# Side-chain preferences of a minibinder against a rhodanese domain

A lone tryptophan, set in a helix beside largely hydrophobic strands, distinguished the binding site studied here. The target was the rhodanese domain of ubiquitin carboxyl-terminal hydrolase 4 from Eremothecium gossypii.

Target sequence: ASGTVLLVDVRPRLDFMRCHIKSSSIICIEPVSFKESYTDIDLGKKSMITSPDAEIALFQDRDKFDYIVVYTQDSEKNKHNVQQQQLLVDLLINRSFEKALDRTKVFILAGGFSEWSNAHPDFCV

Starting minibinder, 69 residues: MSLTERAKEIANKLMEKGKPAGVVYPNEDGNKNKLYIISIEKLKEPSEEDKKEIEELLKEAEELWKEAN

Predicted complex (target, then binder):
């Protein structure tokens, strides 16, 4: 499939800062920064409050991307990270009340960052 | 070889040609087996030889998706 992609890295900020997927359109939303009751409004007001302005701007334009691709460190091995990844995807699909994601599809990256970084370190920053 | 492994092989070949790509799946009830190959980022223009191979790999990815679904 082809189109514009917003990447969402669901790992601690320190891990993101050390290394993440190389992209001009990527944001970090920490697993500990949101919970099941959140909507997209709560993400903007609570989870992204300490994020860099560039990431906040990308988040605010989330409905203008063709795809949102969410990843964490290892989709198969850490149940908490997998739970928060799934929760964020469910949130974006089902609880986007500020900005409906009618044309934007939300996906999960198979293998997470561990597989990406092992196979293609030149596409990491 | 499983569908997931075949999809990852295609994505890795695209990455070798400089097209960042990954295998993705939706978070829908009971449907984690729907696999897509998606371009993560549009980067600089590939060579003309690489363009043809990238096009062929993208066609192979679409055929794999049809086979899976």
């Amino acid at each position: 499939a082809s189109g514009t992609v917003l990447l969402v890295d669901v790992r601690p900020r320190l891990d993101f800062m050390r290394c993440h997927i190389k992209s001009s359109s990527i944001i970090c939303i920490e697993p500990v920064s949101f919970k099941e009751s959140y909507t997209d409004i709560d993400l903007g007001k609570k989870s992204m409050i300490t994020s860099p302005d560039a990431e906040i701007a990308l988040f605010q334009d989330r409905d203008k991307f063709d795809y949102i691709v969410v990843y964490t460190q290892d989709s198969e091995k850490n149940k908490h990270n997998v739970q928060q990844q799934q929760l964020l995807v469910d949130l974006l699909i089902n609880r986007s009340f500020e900005k409906a994601l009618d044309r934007t599809k939300v996906f999960i990256l198979a293998g997470g960052f561990s597989e990406w970084s092992n196979a293609h370190p030149d596409f990491c920053v | 070889m499983s569908l997931t492994e075949r999809a990852k092989e295609i994505a890795n070949k695209l990455m070798e040609k400089g097209k960042p790509a990954g295998v993705v799946y939706p978070n829908e009830d009971g449907n984690k087996n729907k696999l897509y190959i998606i371009s993560i980022e549009k980067l600089k223009e590939p060579s003309e030889e690489d363009k043809k191979e990238i096009e062929e790999l993208l066609k192979e990815a679409e055929e794999l998706w049809k086979e899976a679904n």

All structures were predicted, and every outcome was computed from their interfaces rather than measured.

In the starting design, the binder's first strand paired with the backbone of target Ile108 and Ala110, and its second strand with target Ala1. Met15, in the binder's first helix, rested against the target's tryptophan, Trp116. Each variant was made from and compared with the current lead, the best design up to that point.

## P20S/I40F

The paired substitution P20S/I40F gave a predicted gain and became the current lead. Binder Ser20, in the first strand, kept the proline's contact with target Phe123. In the second strand, Ile40 had touched target Leu7 and Trp116, whereas Phe40 met Val5 and Leu7. Binder Leu43 also reached target Lys22. The larger ring may have covered the hydrophobic strand better, although neither substitution was tested alone.

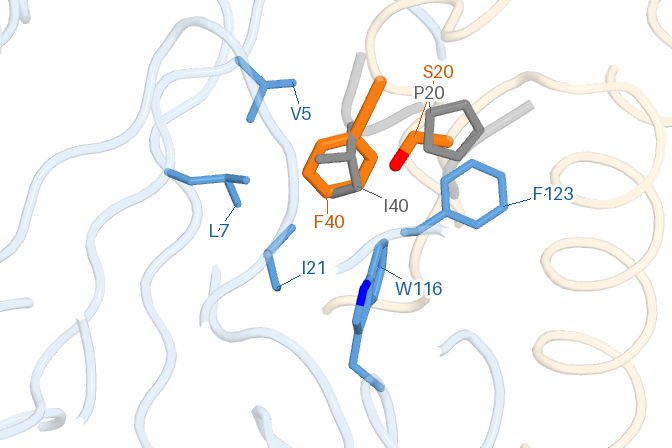
P20S/I40F, with old side chains in gray, new ones in orange, and target Val5, Leu7, Trp116 and Phe123 in blue. Only one of the repeated predictions is pictured each time, with dashes for its possible hydrogen bonds; only those that persist from model to model count as bonds in the text.

## S20L/E41T

With S20L/E41T, the modelled interaction got weaker. Binder position 20 exchanged target Phe123 for Trp116, and binder Leu43 left target Lys22. In the second strand, Glu41 had hydrogen-bonded to target Ser24 and lain against Ser23, but Thr41 held no lasting contact. Threonine was probably too short to reach this polar loop.

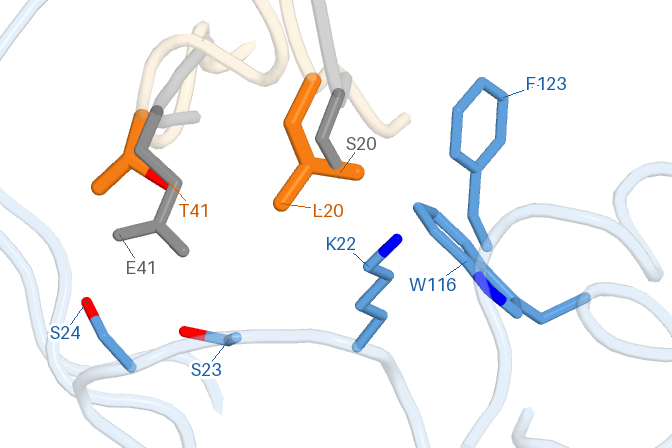
S20L/E41T with target Lys22, Ser23, Ser24, Trp116 and Phe123.

## Y36T/S39R

Y36T/S39R, in the binder's second strand, produced a predicted loss. Thr36 still touched target Phe107, while Arg39 hydrogen-bonded to target Ser2 but lacked the serine's backbone bond to Ala1. Binder Val24 and Tyr25 also lost packing against target Leu109 and Ile108, respectively. Either the missing ring or the altered strand pairing could have been responsible.

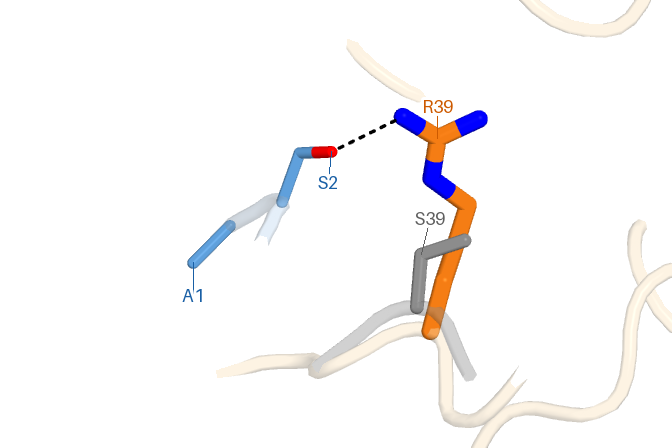
S39R beside target Ala1 and Ser2.

## G22H

A large predicted loss followed G22H. Gly22, in the binder's first strand, had only grazed target Leu109 and Trp116, and with histidine there the binder could not be placed reliably. The strand may have passed too close to the target to leave room for a bulky side chain.

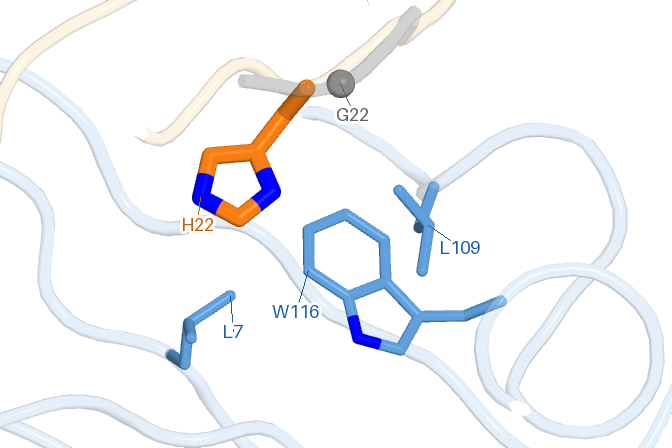
G22H with target Leu7, Leu109 and Trp116.

## N27A

N27A left the modelled interaction essentially unchanged and was not adopted. Asn27, in a binder loop, had touched target Val89. Alanine kept that contact, added target Val106, Phe107 and Ile108, and formed a backbone hydrogen bond with Val106. The contacts did not explain why this closer fit brought no benefit.

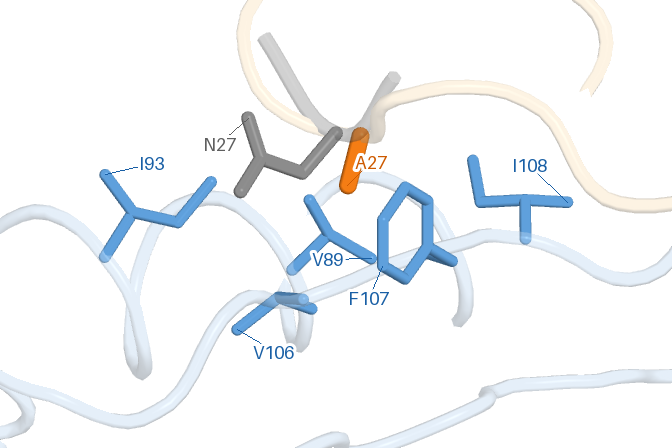
N27A among target Val89, Val106, Phe107 and Ile108.

## V23F

The modelled interaction became much weaker with V23F. Binder Val23 had lain against target Ala110 and paired with its backbone, whereas the variant had no dependable binding arrangement. Valine favors strand conformations, and a bulky ring in its place may have disrupted the pairing.

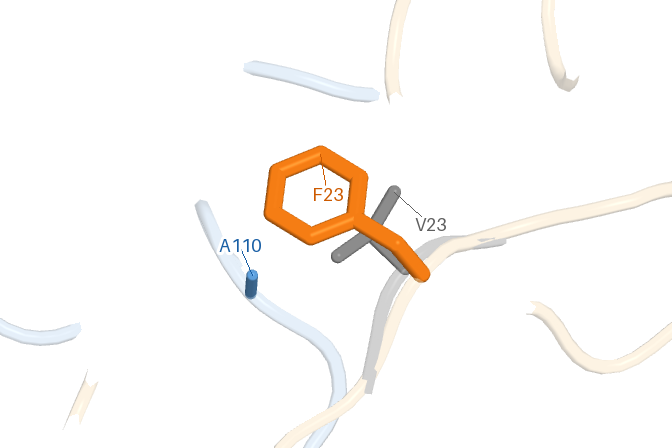
V23F next to target Ala110.

## K19I

K19I strengthened the modelled interaction and was carried forward. Lys19, in the binder's first strand, had only brushed target Ser2 and Phe123, and isoleucine made similarly marginal contact with Phe123. Elsewhere, binder Phe40 gained target Val69, while binder Glu41 lost packing against target Ser24. Direct contacts explained little; the β-branched isoleucine may instead have steadied the strand.

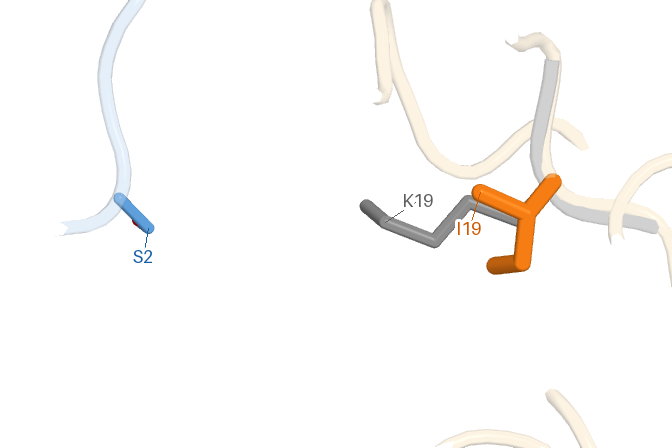
K19I with target Ser2.

## M15E/S20M

Together, M15E/S20M caused a large predicted loss. Binder Met15 had nestled against target Trp116, His120 and Phe123; glutamate hydrogen-bonded to His120 and kept Phe123 but gave up the tryptophan. Binder Met20 spread from target Phe123 onto Ile21, Lys22 and Trp116, while binder Asn12 and Asn27 lost packing against target His120 and Ile93, respectively. Placing a charge in this aromatic patch plausibly cost more than the new methionine returned.

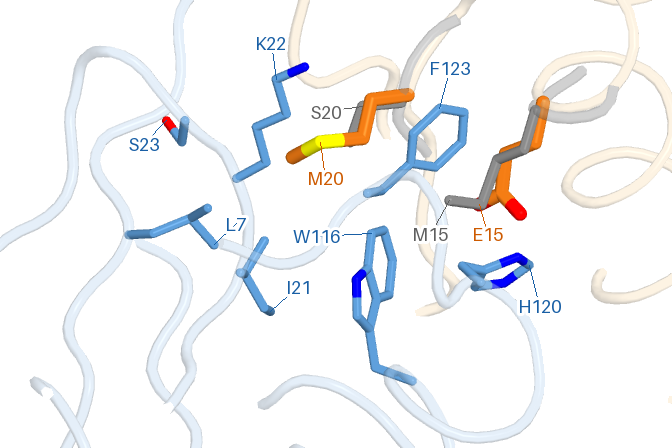
M15E/S20M with target Ile21, Lys22, Trp116, His120 and Phe123.

## E41K

The charge reversal E41K weakened the modelled interaction. Binder Glu41 had hydrogen-bonded to target Ser23, Ser24 and the Ser24 backbone, whereas lysine bonded only to the Ser24 side chain. A carboxylate can accept hydrogen bonds from both hydroxyls and backbone amides, which probably suited this loop better than the donor group of lysine.

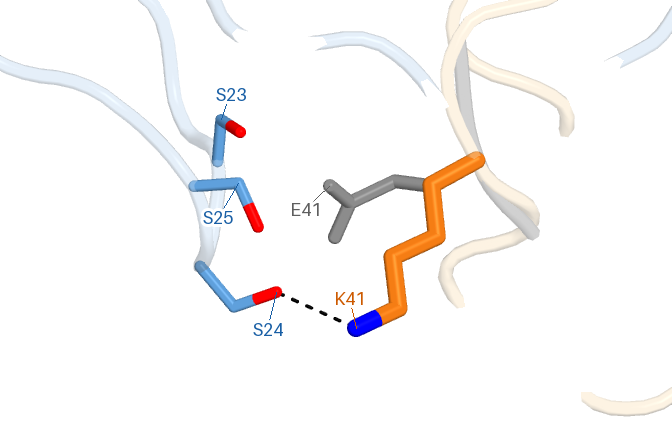
E41K beside target Ser23, Ser24 and Ser25.

## G22K/Y25F

For G22K/Y25F, the predicted loss was large. Binder Tyr25 had paired with the backbone of target Ile108 and touched Ala110, but the variant's position on the target was uncertain. Phenylalanine can make the same backbone bond, so crowding at binder position 22 was the likelier cause, consistent with G22H.

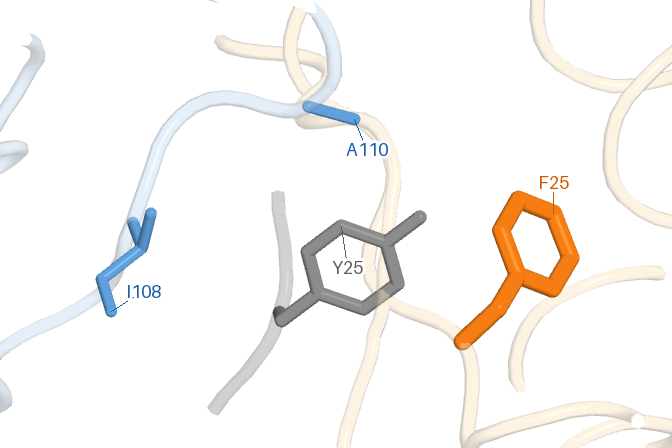
Y25F, with the variant superimposed on the current lead's pose, beside target Ile108 and Ala110.

## N12Y/P26E

N12Y/P26E made no appreciable difference to the prediction, and the current lead stood. In the binder's first helix, Tyr12 lay against target Ala119 and His120 without the asparagine's hydrogen bond to His120. Binder Glu26 touched target Phe107 as proline had, and binder Asn27 moved from target Val89 and Ile93 to Ile108. These exchanges may have balanced out.

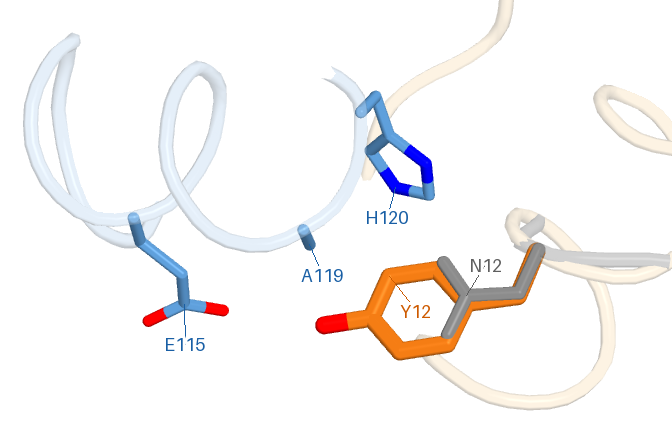
N12Y with target Glu115, Ala119 and His120.

## N27A/S39A

N27A/S39A yielded a predicted gain, and both substitutions were kept. Binder Asn27 had touched target Val89 and Ile93; alanine again settled against Val89, Val106, Phe107 and Ile108, bonding to the Val106 backbone, while binder Glu28 took over Ile93. Binder Ser39 had only skimmed target Val5 in the preceding lead, whereas Ala39 paired with the backbone of target Ala1. The binder's first helix lost some packing.

Because N27A alone had been neutral, the benefit probably involved S39A, although K19I had also entered the design since that comparison.

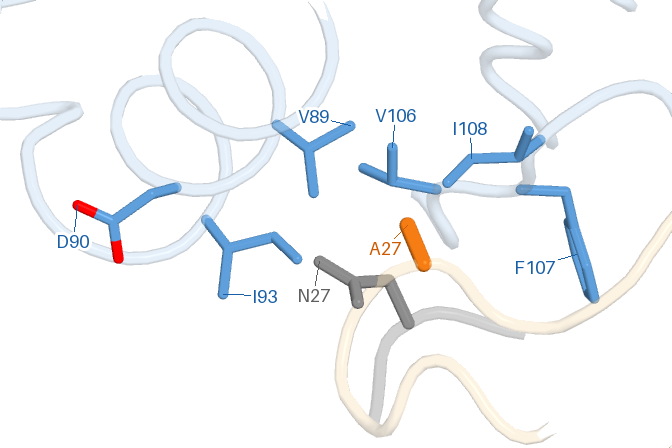
N27A with target Val89, Ile93, Val106, Phe107 and Ile108.

## E28G/I38F

The modelled interaction was weaker after E28G/I38F. Glycine removed the binder loop's contact with target Ile93. In the second strand, Phe38 retained the isoleucine's partners, target Tyr67 and Phe107, and added Ala1 and Val69. A more flexible loop or an ill-fitting ring could have outweighed the added packing.

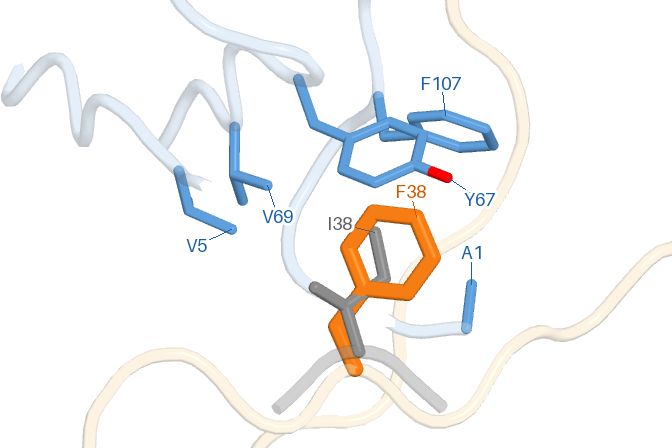
I38F among target Ala1, Tyr67, Val69 and Phe107.

## E28R/E41D

E28R/E41D led to a predicted loss. Binder Arg28 still leaned on target Ile93. Binder Asp41 preserved the hydrogen bonds to target Ser24 but no longer reached Ser23, suggesting that the length of glutamate mattered as well as its charge. An effect of the arginine could not be excluded.

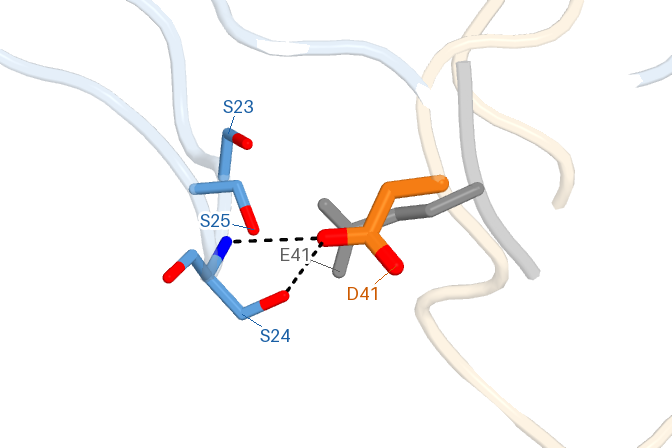
E41D beside target Ser23, Ser24 and Ser25.

## E28S/F40A

E28S/F40A made the modelled interaction far weaker. Binder Phe40 had spanned target Val5, Leu7, Val69 and Trp116, of which alanine reached only Val5. Binder Ser28 also lost target Ile93. Uncovering the hydrophobic patch was probably the main cost, and a new backbone bond between binder Ala39 and target Gly3 did not compensate.

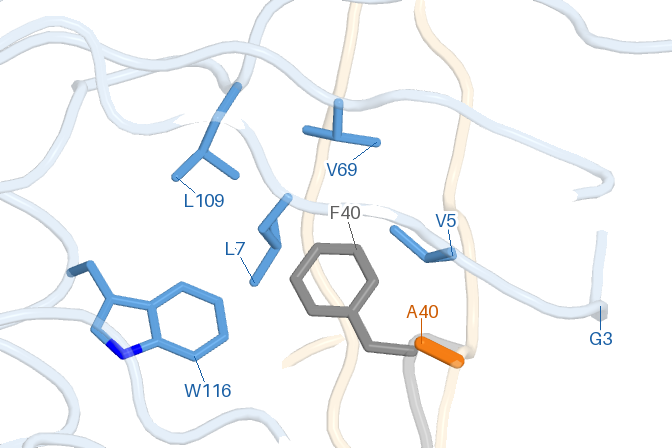
F40A with target Val5, Leu7, Val69 and Trp116.

## I38W

On its own, I38W brought a large predicted loss. The binder's new tryptophan kept target Tyr67 and gained Ala1 and Val5, but lost Phe107. Its neighbors Ile37 and Ala39 both lost their backbone bonds to target Ala1, suggesting that the bulky indole pried the paired backbones apart.

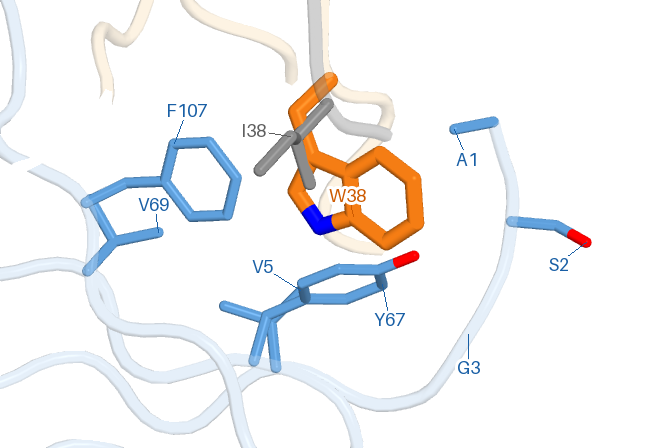
I38W with target Ala1, Val5, Tyr67 and Phe107.

## E28L

With E28L, the modelled interaction held steady, and the substitution was not retained. Binder Leu28 touched target Ile93 just as glutamate had, and binder Tyr25 gained a hydrogen bond to target Glu76. The aliphatic part of glutamate may already have supplied what Ile93 required.

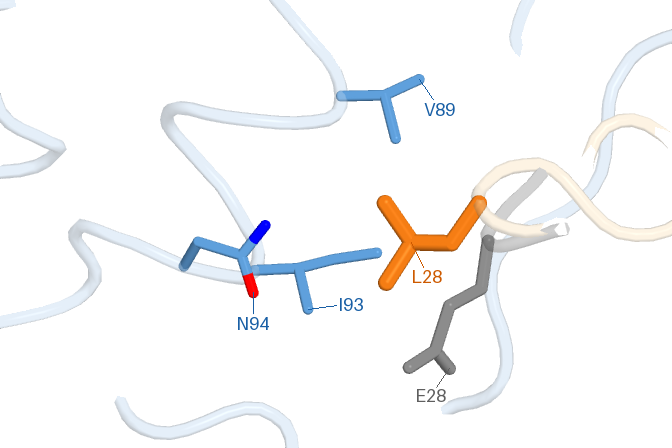
E28L near target Val89, Ile93 and Asn94.

## K19I/P20S/N27A/S39A/I40F

The best design of the series carried K19I/P20S/N27A/S39A/I40F. Its interface was predicted with confidence, and its modelled interaction was far stronger than that of the starting design.

Final sequence: MSLTERAKEIANKLMEKGISAGVVYPAEDGNKNKLYIIAFEKLKEPSEEDKKEIEELLKEAEELWKEAN

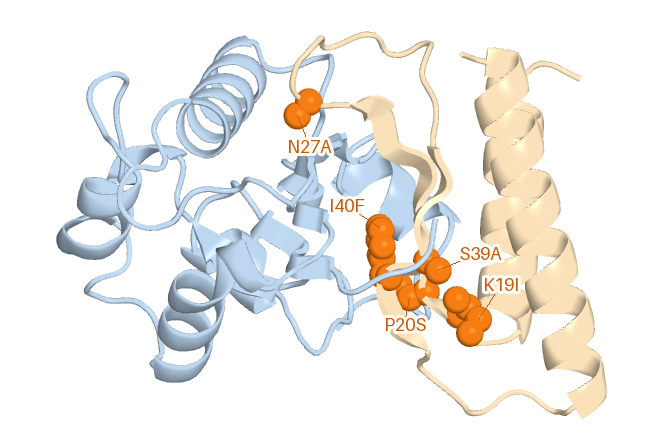
The final complex, with the target in pale blue, the binder in pale orange and the side chains that differ from the start as orange spheres.

Overall, the predictions favored a binder that paired its backbone with the target's: Val23, Tyr25 and Ala27 with target Ala110, Ile108 and Val106, and Ile37 and Ala39 with target Ala1. Compact residues suited this arrangement, namely glycine at binder position 22, valine at 23, and alanines at 27 and 39 together. Isoleucine was preferred to lysine at 19, probably for indirect reasons.

Around that framework, the models favored hydrophobic side chains of matched size: binder Phe40 over target Val5, Leu7, Val69 and Trp116, binder Ile38 against target Tyr67 and Phe107, and binder Met15 against target Trp116, His120 and Phe123. Binder Val24 also lay on the hydrophobic strands but was never varied. The target's serine loop was best served by glutamate at binder position 41, whereas positions 12, 26 and 28 tolerated some change. The predictions argued against bulk at 22 or 23, tryptophan at 38 and lysine at 41. Less directly, the paired substitutions also argued against a negative charge at 15 and shorter side chains at 40 or 41.